The target was a SirA family protein from Clostridia, possibly a single domain of it. Its site combined helical surfaces with neighboring loops and presented a mix of nonpolar, polar and charged side chains.

Target sequence: MHEIDCLGDMCPIPIMKLKQCREIKEHGGQIKLVTDHSCVVESIGSYCRKMHLKMETVEPMNGIWELYITV

The starting design was a helical minibinder of 93 residues: RSSRKRRLKREMLEVLREMAKVLPDDKEFKRFLNYILKQAGHSGGHSDDDSDEDFDESTVEAAVDYLFEEYDDDEDLLEVMLESFQRKLKKKK

Folding the sequences together gives this model.
Amino acid sequence: MHEIDCLGDMCPIPIMKLKQCREIKEHGGQIKLVTDHSCVVESIGSYCRKMHLKMETVEPMNGIWELYITV
Amino acid sequence: RSSRKRRLKREMLEVLREMAKVLPDDKEFKRFLNYILKQAGHSGGHSDDDSDEDFDESTVEAAVDYLFEEYDDDEDLLEVMLESFQRKLKKKK
């Protein structure tokens, strides 16, 4: 499982990091993306729907989201 | 090329230029532009501690150029980015 640290990153940056992670498409693995922006959760969700990727979201702490994206 | 991509590029330039005018000191916007320029391999001095104006029109243009070169084959991703910027600008106006 590959982890992407997006704490403090504005919405477009997490999407860019996710797209650059080729493990999503080539290995059928799982990616963990960590963000502290709710708009990032919305943007990644929209992108995952367009790309037909499964996404699960958990909020382990108030204002911190972990996105688990599966190919 | 496709008119959708040309329209998306124009709209992204417009929204980011507007953000630079109305949100010049926004930490998230500054961080985004610095990240893009670093990803493009531009060591042109736009780091977290730059000495000049943080984000002028040339900086915005460089960021947009990078995004449309890097993600040339994914217009849906470019549209999601545009929408996120429009949402950010709309909240701060």

Every structure and binding outcome described here was computed, and none was measured. Each mutant was made from the running best and compared with it.

The first mutant, p.Glu28Ala, was predicted to bind the target about as well as the starting design. In binder helix 2, Glu28 had rested against target Met10 and hydrogen-bonded to target His37. Alanine kept the Met10 contact without the hydrogen bond, and binder Phe29 also reached that methionine. The bond appeared dispensable, but the change was not kept.

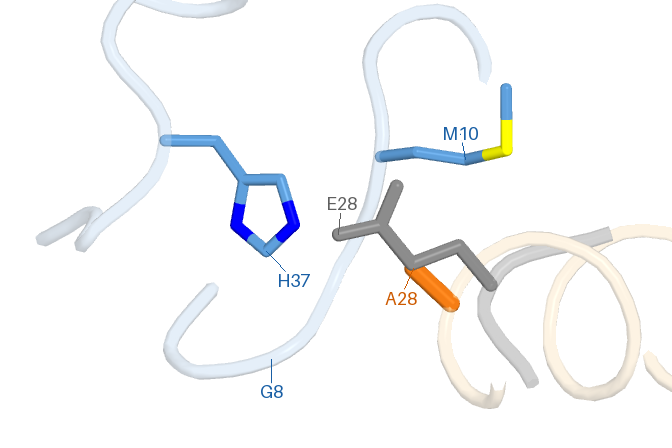
The p.Glu28Ala change, with the old side chain in gray, the new one in orange, and target Gly8, Met10 and His37 in blue. Here and below, any dashes link polar atoms that lie close in one sampled model; the text follows the consensus of the predictions, so the two can differ.

With p.Ile36Glu in the binder, predicted affinity fell. Ile36, in helix 2, had lain against target Met16. The mutant could not be placed reliably on the target, so its contacts were unknown, although a carboxylate would plausibly be a poor partner for a nonpolar methionine. Ile36 stayed.

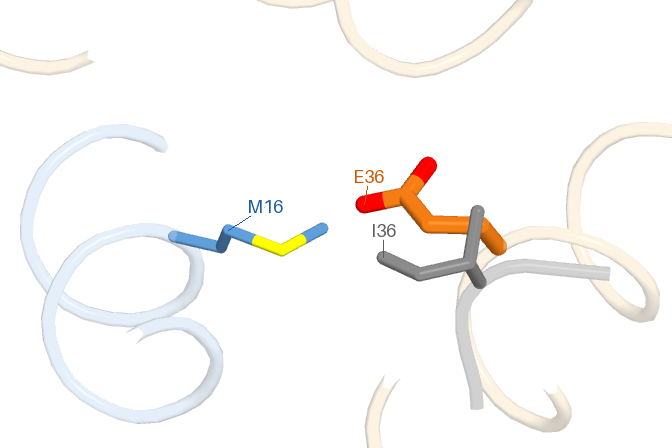
The p.Ile36Glu mutant laid onto the earlier design's pose, beside target Met16.

Placed in the running best, p.Asp74Glu seemed unfavorable to modelled binding. Asp74, in a binder loop, had formed a salt bridge with target Lys19. Glutamate preserved the charge on a longer side chain, yet the prediction gave no trustworthy arrangement of the complex. The cause remained unclear, and Asp74 was retained.

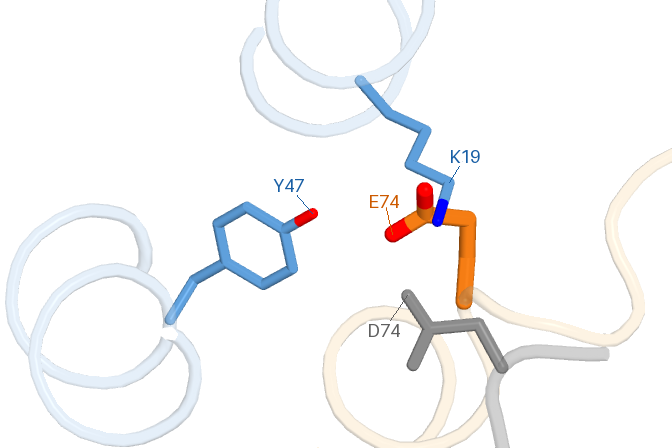
The p.Asp74Glu mutant laid onto the earlier design's pose, with target Lys19 and Tyr47.

The change p.Tyr71Phe made the design bind better in the prediction. In helix 3, Tyr71 had touched target Met16 and Lys19, and phenylalanine added target Ile15. Removing the hydroxyl probably suited the ring to this nonpolar patch. Elsewhere, binder Asp74 lost its salt bridge and binder Leu77 left target Lys19 and Tyr47. Binder Phe29 met target Met10, while binder Glu28 reached target Gly8 and neared the like charge of target Asp36. This mutant became the running best.

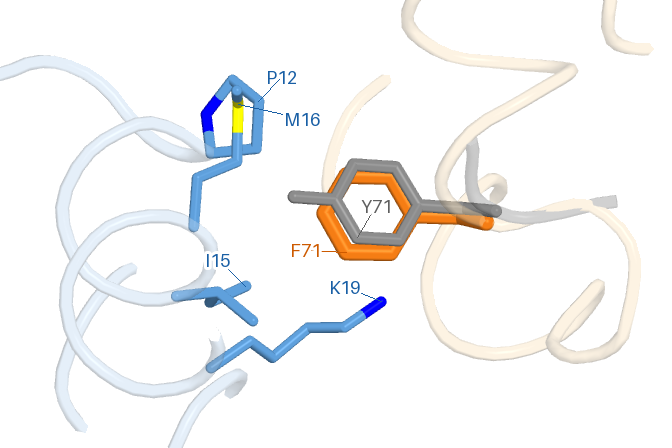
The p.Tyr71Phe change, with the old binder laid onto the new pose, among target Pro12, Ile15, Met16 and Lys19.

When the binder carried p.Phe85Trp, its computed affinity rose. Phe85, in helix 4, had sat against target Met10 and Pro12. Tryptophan kept the Met10 contact and hydrogen-bonded to the backbone of target Cys11. Its indole NH, a donor that phenylalanine lacks, likely explained the gain, which came even though binder Phe32, Ile36 and Glu70 lost contacts with target Pro12, Ile13 and Lys19, respectively. Trp85 was carried forward.

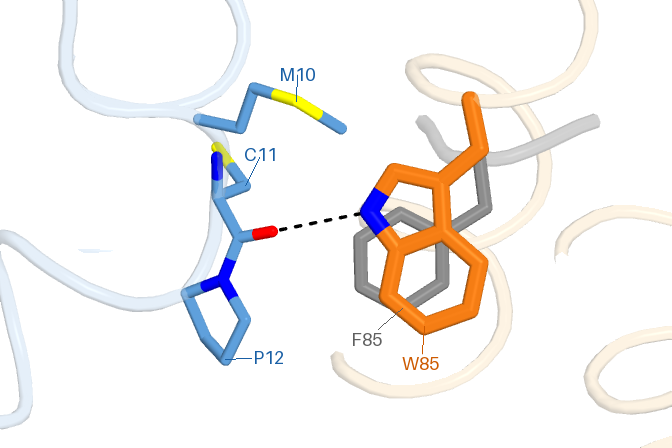
The p.Phe85Trp change beside target Met10, Cys11 and Pro12.

In the running best, p.Leu77Gln + p.Val80Ile appeared favorable to predicted binding. Both positions lay in helix 4. Leu77 had by then been leaning on target Ser43, and glutamine kept that contact while hydrogen-bonding to the serine's side chain and backbone. At position 80, valine had touched target Cys39 and Glu42, whereas isoleucine touched target Glu42 and Ser43. An amide plausibly suited this polar part of the site, but neither change was tested alone. Both were kept.

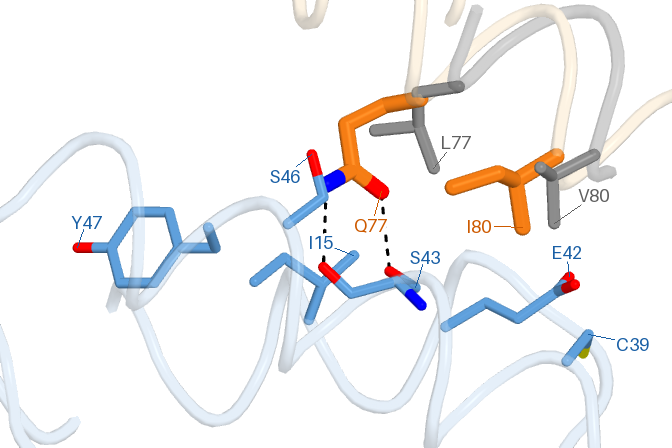
The p.Leu77Gln + p.Val80Ile changes with target Ile15, Cys39, Glu42, Ser43, Ser46 and Tyr47.

The mutant p.Glu28Asp + p.Phe71Ile was predicted to bind worse. The shorter Asp28 retained its contacts with target Gly8, Met10 and His37 and no longer sat close to target Asp36. Ile71 reached only target Pro12, where phenylalanine had also covered Ile15 and Met16, and binder Tyr35 and Gln39 lost target Met16 too. Reduced nonpolar coverage was the likelier cause, though the pairing left that unproven. Neither change was kept.

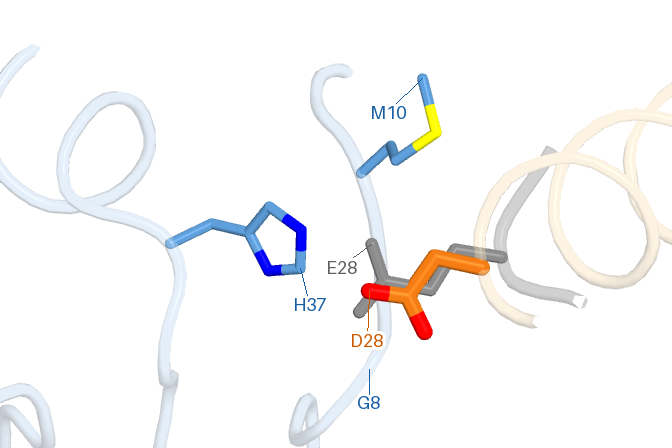
The p.Glu28Asp change near target Gly8, Met10 and His37.

With p.Met81Glu, expected affinity fell sharply. Met81, in helix 4, had nestled against target Cys11 and Pro12. Glutamate kept Pro12, lost Cys11 and hydrogen-bonded to target Ser43, while binder Gln77 lost its close fit against that serine. Burying a charge probably cost more than was recovered from this bond or from new contacts by binder Ile36 and Glu70. Met81 stayed.

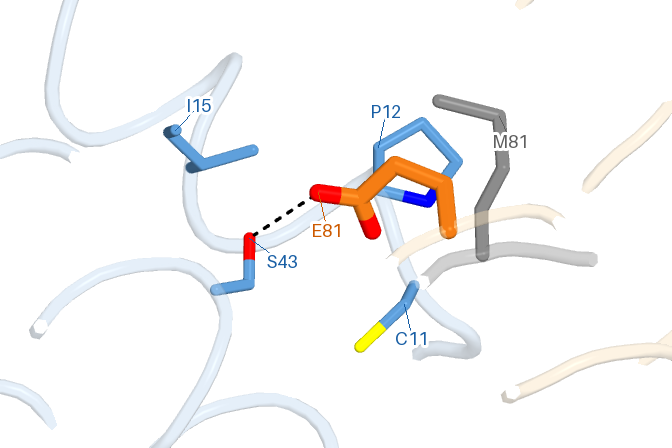
The p.Met81Glu change with target Cys11, Pro12, Ile15 and Ser43.

The change p.Phe71Trp seemed inconsequential for modelled binding. Tryptophan covered target Pro12, Ile15 and Met16, just as phenylalanine had. The position apparently had room for a larger aromatic ring but gained nothing from it, and the running best kept Phe71.

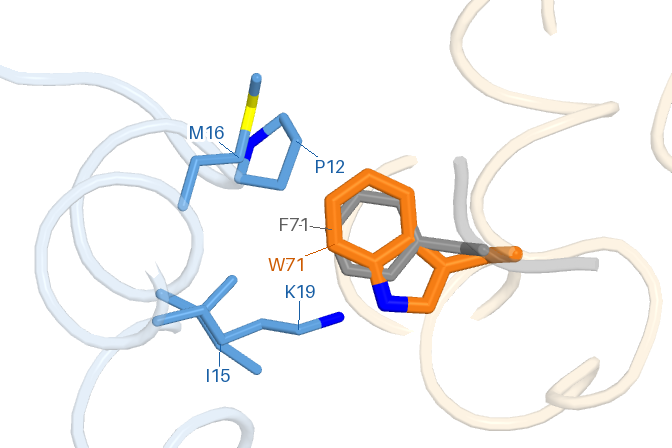
The p.Phe71Trp change among target Pro12, Ile15, Met16 and Lys19.

The pair p.Phe32Ile + p.Gln77Thr made the design bind far worse in the prediction. In helix 2, Ile32 touched the same target residues as phenylalanine had: Met10, Pro12 and Ile13. Thr77 lost glutamine's hydrogen bonds and only grazed target Ser43 and Ser46. Binder Glu28 and Phe29 also lost contacts, while binder Ile36 and Glu70 gained some. Threonine may have been too short, or the branched isoleucine may have fitted poorly. The effects could not be separated, and both changes were dropped.

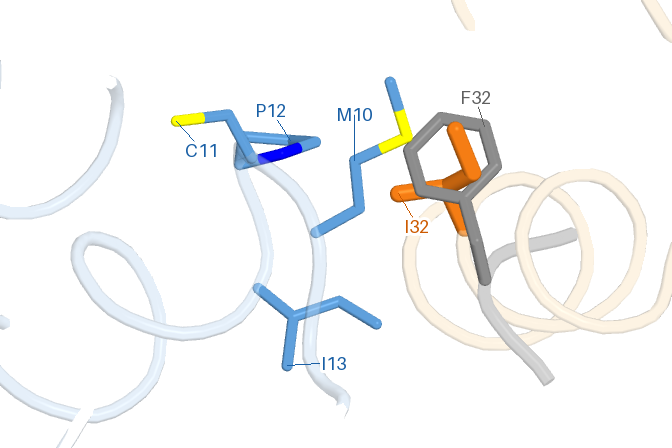
The p.Phe32Ile change beside target Met10, Cys11, Pro12 and Ile13.

When the binder carried p.Met81Arg, its predicted affinity fell. Arginine stayed against target Pro12 but gave up target Cys11, and binder Tyr66 parted from target Met16. Since both charges had now fared poorly here, the position seemed to need an uncharged, nonpolar side chain. Met81 was again retained.

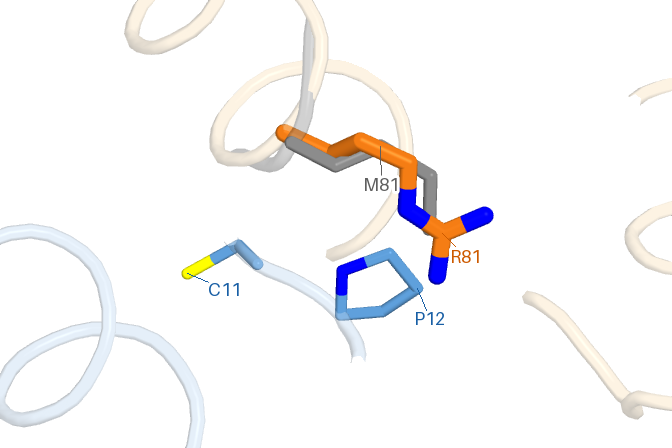
The p.Met81Arg change next to target Cys11 and Pro12.

Placed in the running best, p.Leu67Tyr appeared strongly unfavorable to computed binding. Leu67, in helix 3, had touched target Pro12, and tyrosine touched both that proline and target Met16. The contacts did not explain the loss, though the bulkier ring might have crowded the interface or the binder's own core. The change was discarded.

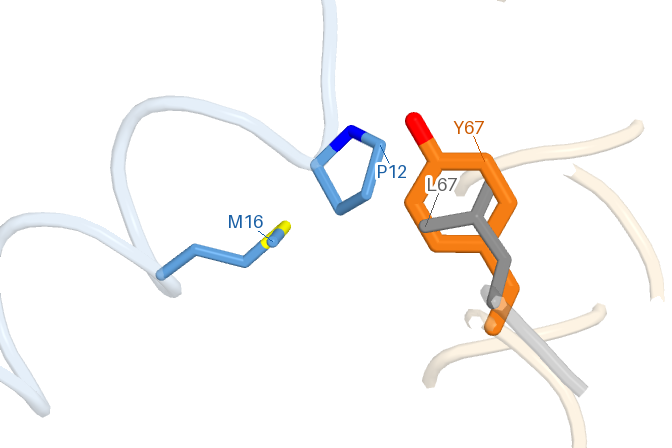
The p.Leu67Tyr change with target Pro12 and Met16.

The mutant p.Phe29Met was predicted to bind much like the running best. Phe29, in helix 2, had rested on target Met10, which the new methionine merely brushed. That contact therefore seemed to contribute little. The change was not carried forward.

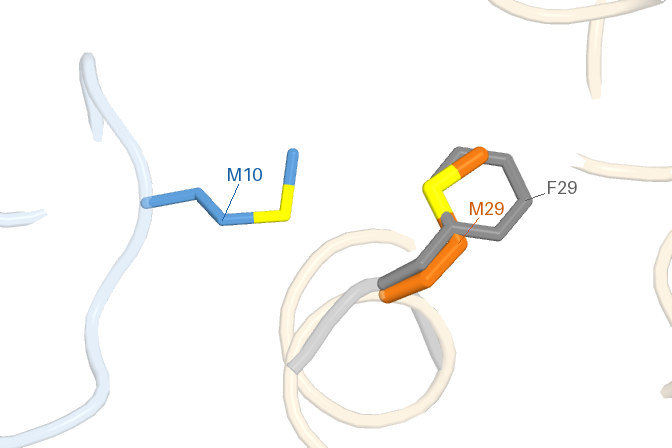
The p.Phe29Met change beside target Met10.

With p.Phe32Met, modelled affinity rose. Methionine lay against target Met10, Pro12 and Ile13, as phenylalanine had, so the differences in contacts were elsewhere. Binder Ile36 reached target Pro12, and binder Glu70 and Asp73 gained backbone hydrogen bonds to target Lys19 and Lys50, respectively. Binder Phe29 left target Met10, and binder Leu67 left target Pro12. A flexible side chain may have let the surfaces settle together more comfortably. This mutant became the running best.

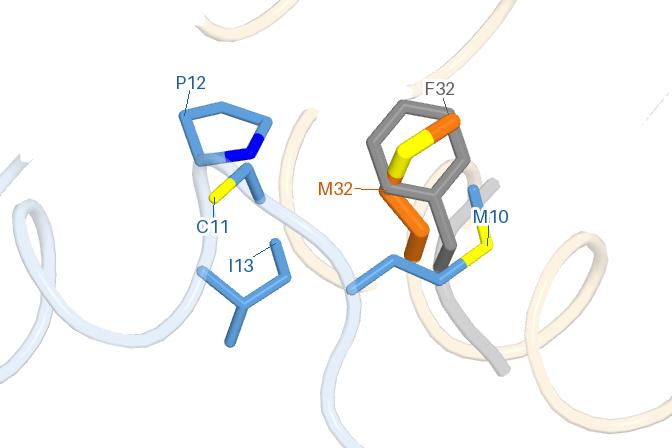
The p.Phe32Met change among target Met10, Cys11, Pro12 and Ile13.

In the running best, p.Tyr35Phe seemed to matter little for predicted binding. Tyr35, in helix 2, had spanned target Ile13, Met16 and Lys17 and hydrogen-bonded to target Gln20. Phenylalanine lost only the hydrogen bond, suggesting that the ring did most of the work. Tyr35 remained.

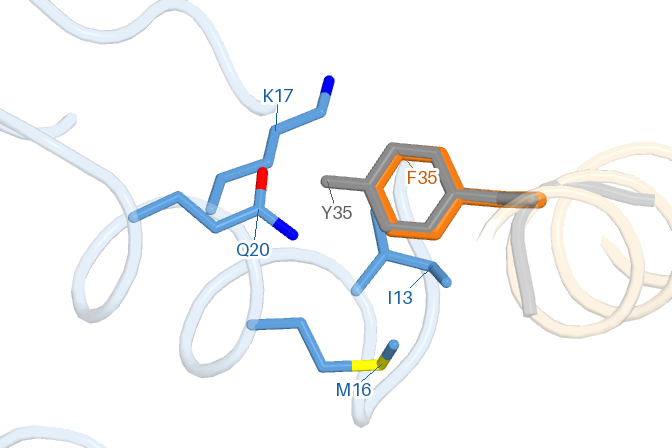
The p.Tyr35Phe change with target Ile13, Met16, Lys17 and Gln20.

The mutant p.Glu28Arg + p.Tyr66Leu was computed to bind worse. Arg28 stayed against target Gly8 and Met10, trading the hydrogen bond to target His37 for a salt bridge with target Asp36. In helix 3, Leu66 scarcely reached target Met16, against which tyrosine had rested. Binder Ile36 lost that methionine as well, while binder Arg31 gained a contact with target Gly8. Uncovering Met16 may have outweighed the new charge pair, but neither change was isolated. Both were left behind.

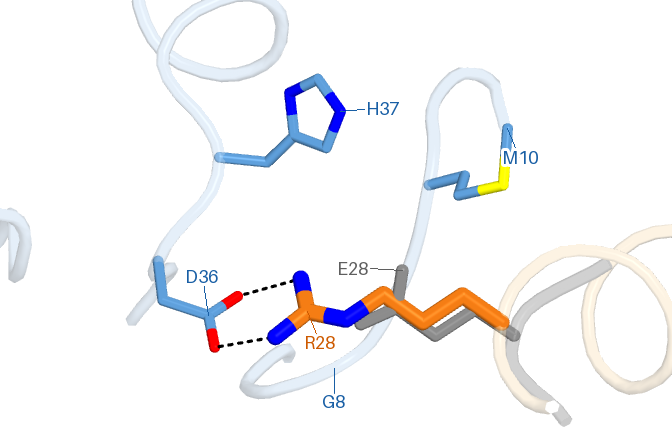
The p.Glu28Arg change near target Gly8, Met10, Asp36 and His37.

When the binder carried p.Phe71Met, its expected affinity fell. Methionine held target Pro12 but lost Ile15 and Met16, as isoleucine had. Binder Tyr35, Glu70 and Met81 also lost interactions with target Gln20, Lys19 and Cys11, respectively. Spanning this patch apparently required a broad aromatic ring, and Phe71 stayed.

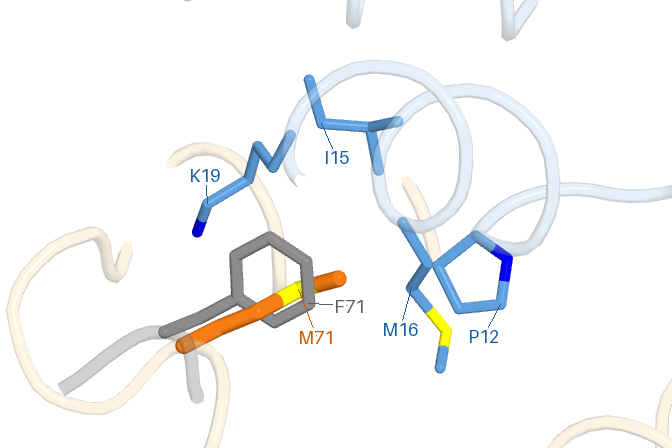
The p.Phe71Met change with target Pro12, Ile15, Met16 and Lys19.

The overall best design carried p.Phe32Met + p.Tyr71Phe + p.Leu77Gln + p.Val80Ile + p.Phe85Trp. It was predicted to bind far better than the starting design, and its interface was modelled with confidence.

Final sequence: RSSRKRRLKREMLEVLREMAKVLPDDKEFKRMLNYILKQAGHSGGHSDDDSDEDFDESTVEAAVDYLFEEFDDDEDQLEIMLESWQRKLKKKK

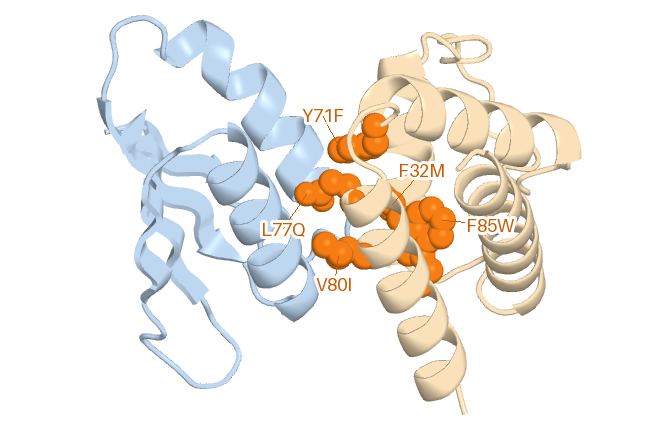
The whole final complex, with the target in pale blue, the binder in pale orange, and side chains that differ from the start as orange spheres.

Overall, the predictions favored a binder that covered the target's nonpolar patch of Met10, Pro12, Ile13, Ile15 and Met16. On the binder, that meant a flexible methionine at 32, nonpolar side chains at 36 and 81, and phenylalanine or tryptophan at 71. Tyrosine and phenylalanine served about equally at 35, and Tyr66 added cover over target Met16. The favored polar contacts ran from binder Trp85 to the backbone of target Cys11 and from binder Gln77, introduced together with Ile80, to target Ser43. Binder Arg31 also paired with target Asp9 but was never varied, while the hydrogen bonds from binder positions 28 and 35 seemed optional.

The predictions disfavored glutamate at binder positions 36 and 74, either charge at 81, tyrosine at 67 and methionine at 71. They also disfavored paired changes that uncovered target Met16 or gave up the hydrogen bonds to target Ser43, even when new contacts formed elsewhere.